# Side-chain edits in a minibinder for Immunity protein 53

The starting design is a helical, 69-residue minibinder modelled against Immunity protein 53 from Actinomycetes. All structures and effects on binding described here are computed rather than measured, and may be mistaken.

Target sequence, possibly one domain of the protein: MPSARHPGQNRRMNLTVWLDDWQMQCCGDPFRIGSQVSWTLTDAKKEWLTDVLGAETAETVDAAEEHHGGAAEGAAPTVATVTAISAVHCRYAPRPGDPEGTRYAVPGTGTLTALSSADGWTPDRDALRFVGYLVELAVSGQ

Starting binder: FIRFLLRELKAQNLDGYSEEELVEYTAEQMVKALALEENRHEADQMTEKDFDALAKKIAERLVEHRKAR

Backbone model:
């Protein structure tokens, strides 16, 4: 089978992980590109991420980080090296025709900003609310 | 979520609160904020342990801002 040996498949697992701002602010340790982290990972909230990131980017997200949360007890942490960090900002606004209504993430307004480090306290940008990070991880293991 | 909540809390006159009172006040404001539909993503995920830790963190930052004024 000639396709079974694609060169792009490597011995390390690479993950794209979503970090909510409040997870870091509550309980997370600051990190940077090159840091080794030990994170408990859970299912990403794909519907919400689609609103924030758009469908194409949201589809790439493999997991979400849960720090100190009460999710799956006894879940083993994932040990990995941080290879990229993007801060995510998104506009929140009421639905058209309901200016006093509940604010929702406005599709298509999500922006990613590359960072060398993250401490959970990235500022808002103008009218865009900081909502979290996308972090690329290299998981060592054969 | 948190930076927005922190901004709203800083706009209030809380100078007379002890740090312990700020934790309690912050927790009350977090309950109100998490009841809003716009914060459903956070409300659906946040455990009681997360909530308590976050209230303490926000209160600590409020104390730091008070000292800086």
């Amino acid at each position: 089978m000639p396709s079974a040996r694609h060169p792009g498949q490597n011995r390390r697992m690479n993950l794209t992980v979503w970090l909510d701002d409040w997870q870091m602010q509550c309980c997370g340790d600051p990190f940077r590109i090159g840091s080794q982290v030990s994170w408990t990972l859970t299912d990403a909230k794909k519907e919400w991420l689609t609103d924030v990131l758009g469908a194409e980017t949201a589809e790439t997200v493999d997991a979400a980080e849960e720090h100190h949360g009460g999710a799956a007890e006894g879940a083993a942490p994932t040990v990995a090296t941080v290879t990229a960090i993007s801060a995510v900002h998104c506009r929140y606004a009421p639905r058209p025709g309901d200016p006093e209504g509940t604010r929702y993430a406005v599709p298509g307004t999500g922006t990613l900003t590359a960072l060398s480090s993250a401490d959970g306290w990235t500022p808002d940008r103008d009218a865009l609310r900081f909502v979290g990070y996308l972090v690329e991880l290299a998981v060592s293991g054969q | 979520f948190i930076r927005f909540l922190l901004r709203e809390l800083k706009a209030q006159n809380l100078d007379g609160y002890s740090e312990e009172e700020l934790v309690e006040y912050t927790a009350e404001q977090m309950v109100k904020a998490l009841a809003l539909e716009e914060n459903r993503h956070e409300a659906d995920q946040m455990t009681e342990k997360d909530f308590d830790a976050l209230a303490k963190k926000i209160a600590e930052r409020l104390v730091e801002h008070r000292k800086a004024r």

The binder's helix 1 lies against the target loop from W121 to D124. Helices 3 and 4 meet the target stretch from D20 to C26, and helix 3 also reaches target K45 and W48. Binder loop residues E37 and E38 cover target T102, R103, Y104 and R129.

Each design is compared with its parent, the best design so far. Edits always name binder residues.

## 1. H41Y

H41Y is predicted to diminish binding. In helix 3 of the parent, H41 hydrogen-bonds to target D20 and rests against target K45 and W48. With tyrosine, the binder cannot be placed reliably. The larger ring probably cannot reproduce histidine's combination of fit and hydrogen bonding.

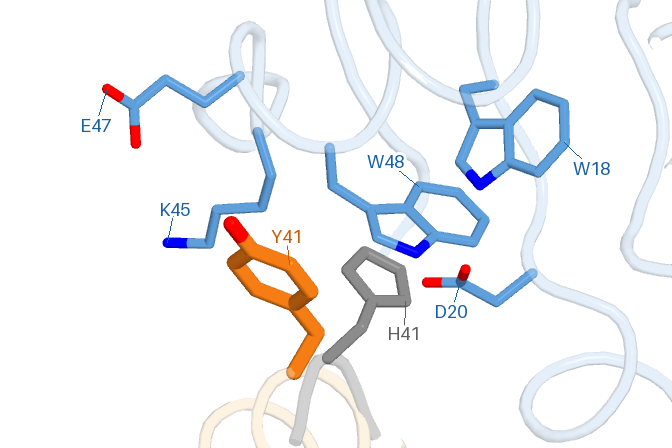
H41Y overlaid on the parent's pose near target D20, K45 and W48, with the old side chain gray, the new one orange and target residues blue. These views use one predicted model apiece and draw its polar contacts as dashes; the text goes by what most predictions agree on, which may be fewer bonds.

## 2. M46W

M46W gives a poorer predicted binder. The parent's M46, in the loop after helix 3, leans on target W22. The variant's placement is uncertain, but a rigid indole may be too bulky where flexible methionine fits.

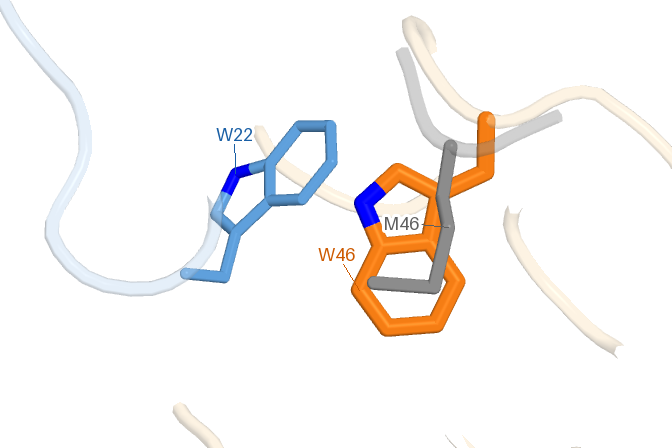
M46W beside target W22.

## 3. F1D/R3V

With F1D/R3V, predicted affinity decreases. Binder F1 hydrogen-bonds through its backbone to target D21, while binder R3 bonds to the backbone of target W121 and T122. No dependable arrangement emerges for the variant. Aspartate might repel target D21, though the two edits cannot be judged separately.

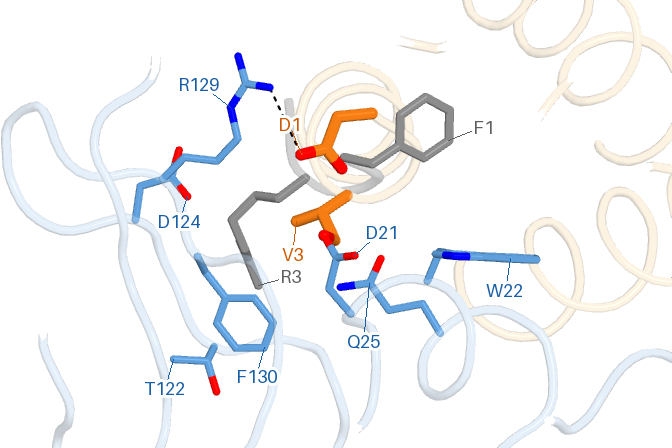
F1D/R3V near target D21, T122 and D124.

## 4. I2N/H41S/E42K

I2N/H41S/E42K is predicted to be damaging. The parent's I2 nestles among target W22, Q25 and W121, and its E42 sits near the similarly charged target D21. Lysine could relieve that repulsion, but a polar residue 2 and a shortened residue 41 may cost more. The new contacts are unresolved.

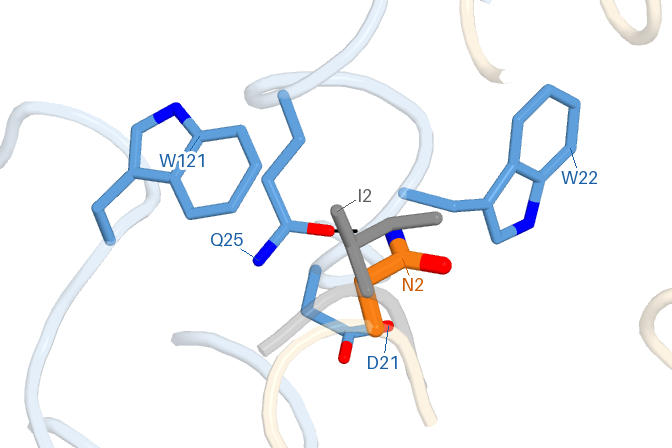
I2N among target W22, Q25 and W121.

## 5. H41I/L54T/K57N

Predicted affinity falls with H41I/L54T/K57N. In the parent's helix 4, L54 and K57 both cover target C26. Shorter replacements may expose that patch, and isoleucine cannot supply histidine's hydrogen bond to target D20. The modelled complex is too uncertain to confirm either idea.

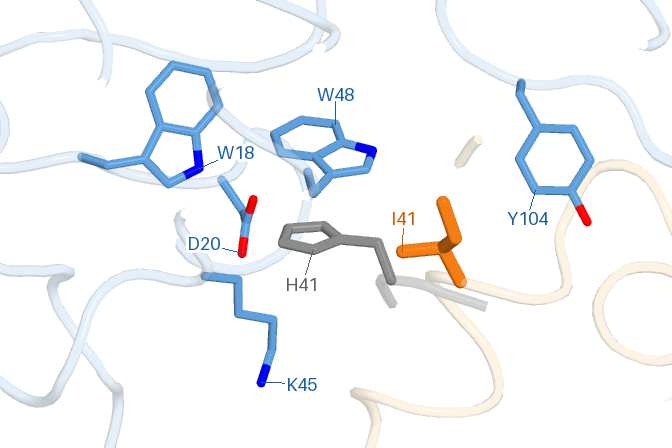
H41I with target D20, K45 and W48.

## 6. E37L/H41L/R61Y

The E37L/H41L/R61Y design is a poorer predicted binder. In the parent, E37 lies against target T102 and Y104, and R61 against target W121. The more hydrophobic variant finds no clear seat, possibly because leucine at position 41 cannot hydrogen-bond to target D20.

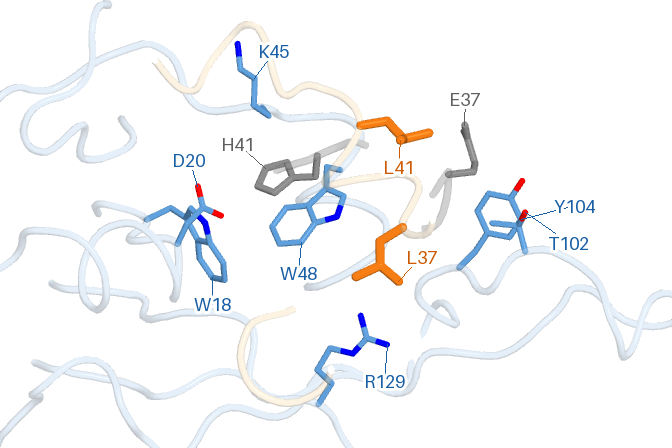
E37L and H41L overlaid on the parent's pose, near target D20, W48, T102 and Y104.

## 7. E37G/Q45K/L54M

E37G/Q45K/L54M is predicted to weaken binding. Binder Q45 hydrogen-bonds to target D20 and touches target W22 and K45. A lysine there might repel the target's own lysine, while glycine removes the side chain facing target Y104. Without a trustworthy pose, both remain conjecture.

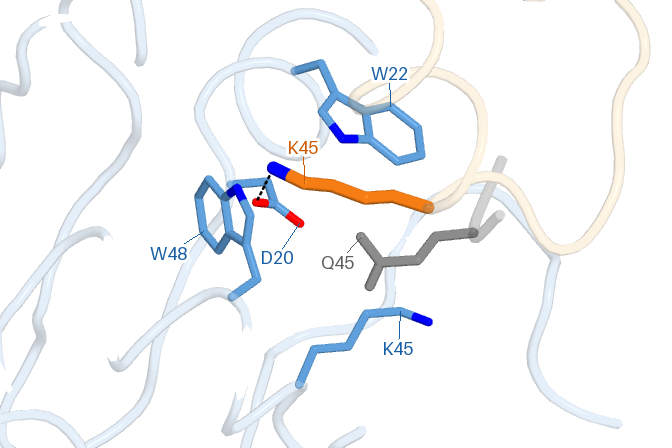
Binder edit Q45K near target D20, W22 and K45.

## 8. E37T/E42V

Together, E37T/E42V lower predicted affinity. Valine removes the binder charge near target D21, yet the binder no longer docks convincingly. The short, branched replacements may fail to reach target Y104 and W22 as the glutamates do.

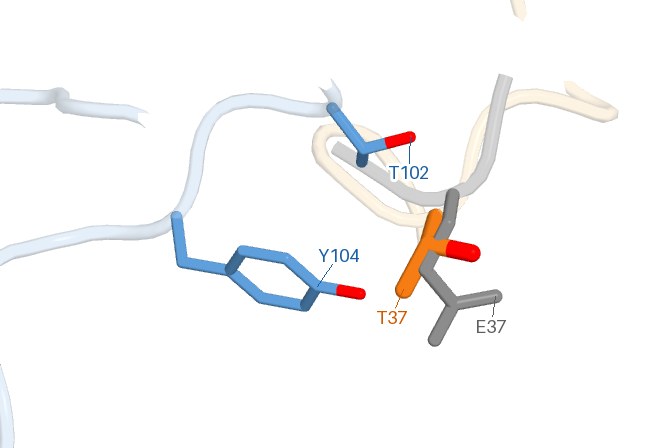
E37T beside target T102 and Y104.

## 9. R3W/H41E/T47Q

R3W/H41E/T47Q is predicted to be damaging, so the starting design remains the parent. Its T47 only grazes target G70, whereas its R3 and H41 both form hydrogen bonds. The variant's position is unclear, but placing glutamate beside acidic target D20 is a plausible liability.

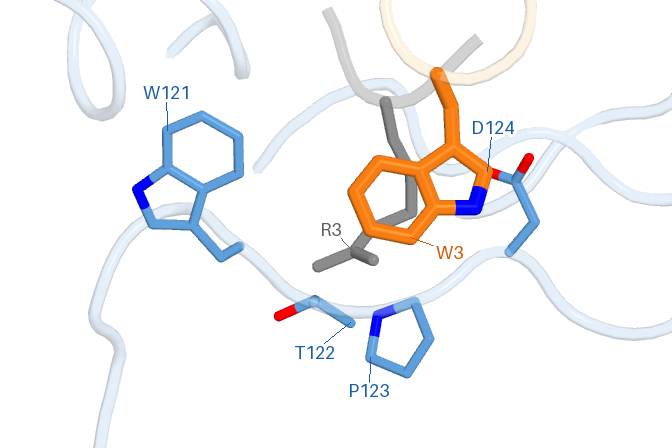
R3W overlaid on the parent's pose along target W121 to D124.

## 10. I2P

I2P is predicted to boost binding, and this design becomes the parent. Proline keeps isoleucine's contacts with target W22 and Q25 but leaves target W121, and binder R3 loses its hydrogen bonds to the target backbone. These contacts do not explain the gain. Proline often suits a helix's first turn, so it may steady the start of helix 1.

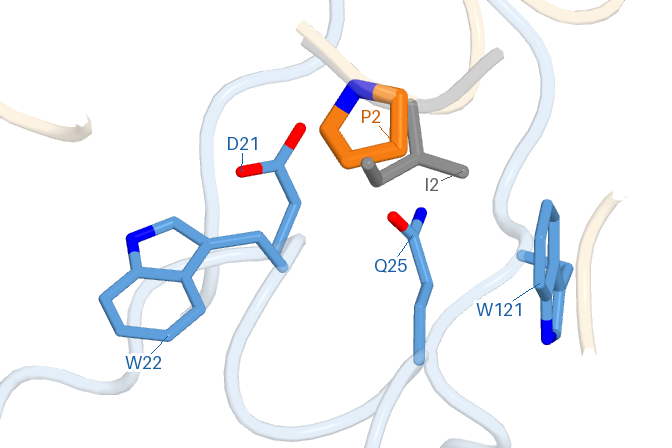
I2P with target W22, Q25 and W121.

## 11. H41E/D50Q

H41E/D50Q makes a poorer predicted binder. In the new parent, D50 of helix 4 touches target W22 and C26 and hydrogen-bonds to target H68. The variant adopts a different pose, in which neither edited residue holds a lasting contact. Repulsion between binder E41 and target D20 could be responsible, although that edit is not isolated.

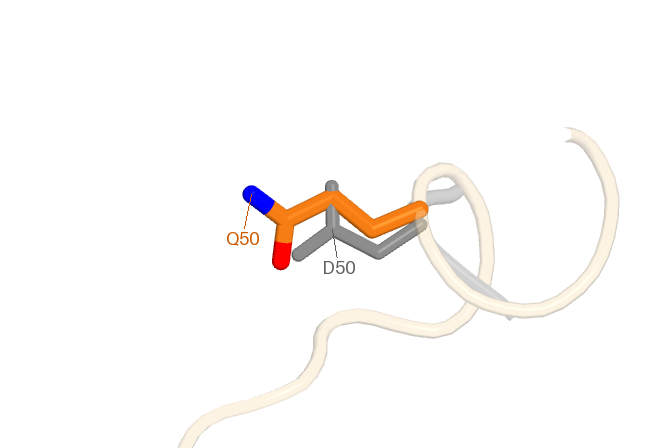
D50Q with the parent overlaid on the new pose and no target residue near enough to draw.

## 12. F4H/L6W/R61I

Predicted affinity decreases with F4H/L6W/R61I. The parent's F4 rests on target R129, which histidine only brushes. Binder positions 6 and 61 still meet target W121, and binder T47 and K49 gain contacts with target G69 and H68, respectively. The contacts offer no clear cause, and adding some evidently does not ensure a better design.

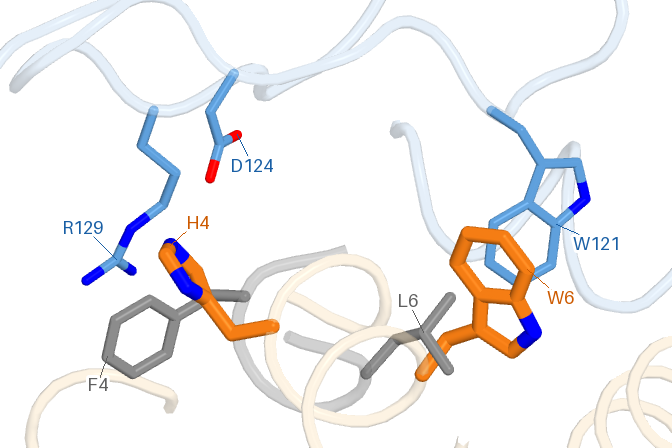
F4H and L6W near target W121, D124 and R129.

## 13. R3I/D50Q

R3I/D50Q is predicted to be advantageous, and both edits are carried forward. Binder residue 3 trades contact with target P123 for W121 and D124. Binder Q50 keeps aspartate's neighbors, adds target C27, and hydrogen-bonds to the backbone of target H67 instead of to H68. Binder H41 loses its packing against target D20 but keeps the hydrogen bond.

Longer, neutral glutamine may suit this site, although either edit could drive the gain. Its presence here casts further suspicion on H41E in design 11.

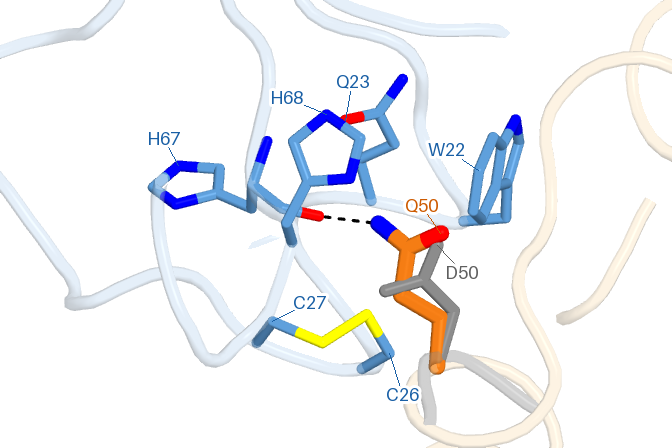
D50Q among target W22, C26, C27, H67 and H68.

## 14. F1W/L6I/H41F

F1W/L6I/H41F is a far poorer predicted binder. The parent uses these positions to engage target D21, W121 and D20, respectively, and the variant has no well-defined placement. Phenylalanine retains a ring but lacks histidine's hydrogen-bonding nitrogens, a likely contributor alongside the other edits.

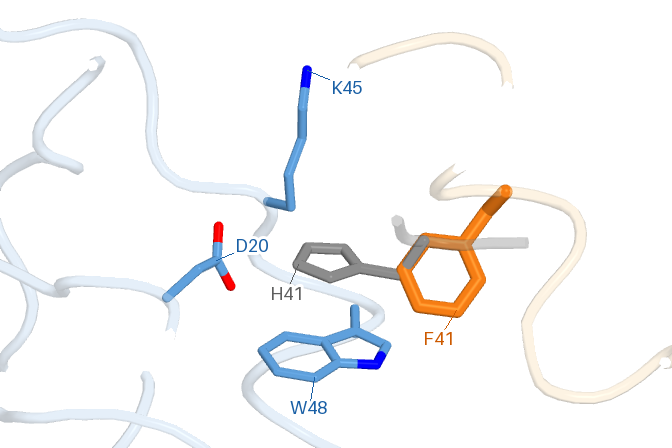
H41F overlaid on the parent's pose beside target D20, K45 and W48.

## 15. I3N/F4E/T47S

With I3N/F4E/T47S, predicted affinity increases greatly, and all three edits pass into the parent. Where isoleucine offers only packing, binder N3 hydrogen-bonds to target Q25, D124 and the backbone of T122. Binder F4 merely skims target D124 and R129, whereas E4 forms a salt bridge with target R103. Binder residue 47 has no persistent contact before or after.

Elsewhere, binder N39 gains a hydrogen bond to target R129, and binder F1 loses its bond to target D21. Matching polar partners from helix 1 probably explains the improvement, though no edit is tested alone.

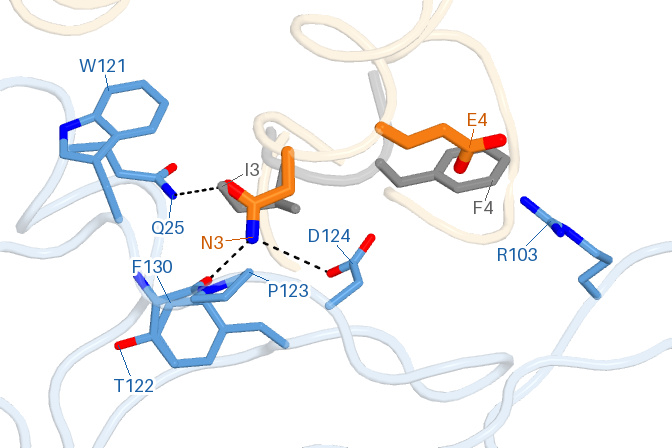
I3N and F4E with target Q25, R103, T122 and D124.

## 16. E42A/R61K/A68S

E42A/R61K/A68S is predicted to be tolerated, with little change, so the parent stays. Binder A42 still touches target W22, K61 still meets target W121, and position 68 remains without a steady partner. Binder E38 gains packing against target Y92 and R129. Removing the charge near target D21 brings no net benefit here, suggesting that the repulsion is mild.

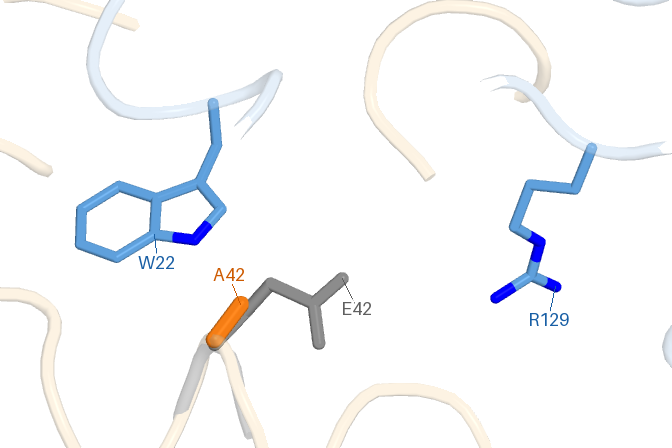
E42A near target W22 and R129.

## 17. N39D/R61W

N39D/R61W is predicted to diminish binding sharply and is not kept. Binder residue 39 loses its hydrogen bond to target R129, and residue 61 leaves target W121. The pose shifts, and binder E37 and E38 lose their packing along target T102 to Y104. Aspartate might seem a natural partner for arginine, but a third consecutive acid could distort the binder loop, or the bulky tryptophan could displace helix 4.

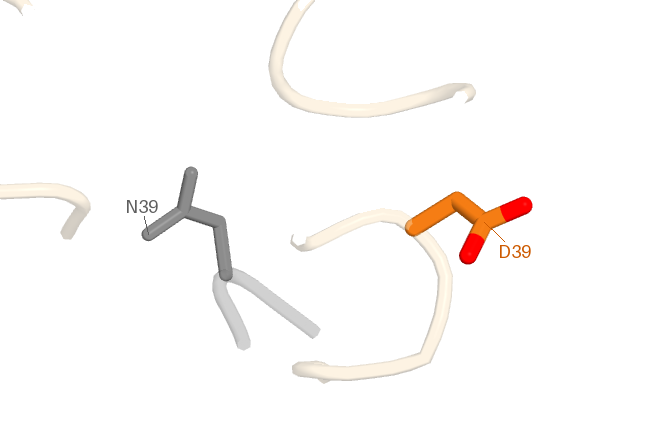
N39D with the parent overlaid on the new pose and no target residue within drawing range.

## What this target wants from a binder

The best design overall is design 15, a far better predicted binder than the start, with a confidently modelled interface. Relative to the start, it carries I2P/R3N/F4E/T47S/D50Q.

Final binder: FPNELLRELKAQNLDGYSEEELVEYTAEQMVKALALEENRHEADQMSEKQFDALAKKIAERLVEHRKAR

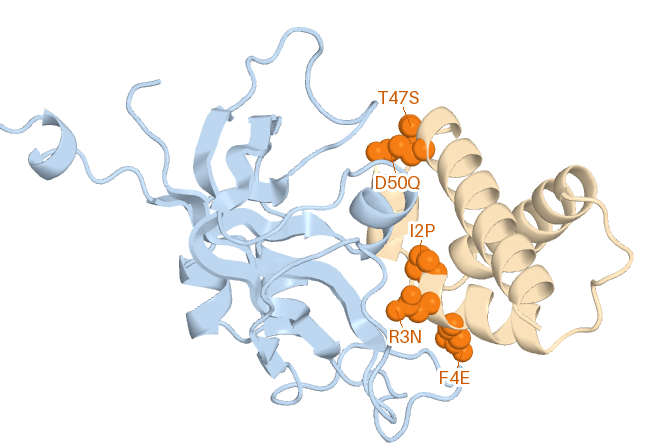
The final complex, with the target pale blue, the binder pale orange and side chains that differ from the start as orange spheres.

The predictions favor close packing around the target's tryptophans, bordered by well-matched polar groups. Binder P2, M46 and Q50 surround target W22, with the glutamine also bonding to the backbone of target H67. Binder L6 and a long, basic residue 61 cover target W121, while binder L54 and K57 cover target C26.

In helix 1, the favored pattern is proline at 2, a small hydrogen-bonding amide at 3, an acid at 4 facing target R103, and arginine at 7 facing target D124. In the binder loop, E37 lies against target Y104, while acidic E38 and neutral N39 engage target R129. Position 41 favors histidine, which bonds to target D20 while fitting against target K45 and W48.

The predictions argue against replacing that histidine: every design that does so fares worse, though only tyrosine is tested alone. They also disfavor tryptophan at binder position 46. Because the evidence comes from combined edits, they warn more tentatively against aromatics at 61, aspartate at 39 and replacing glutamate at 37.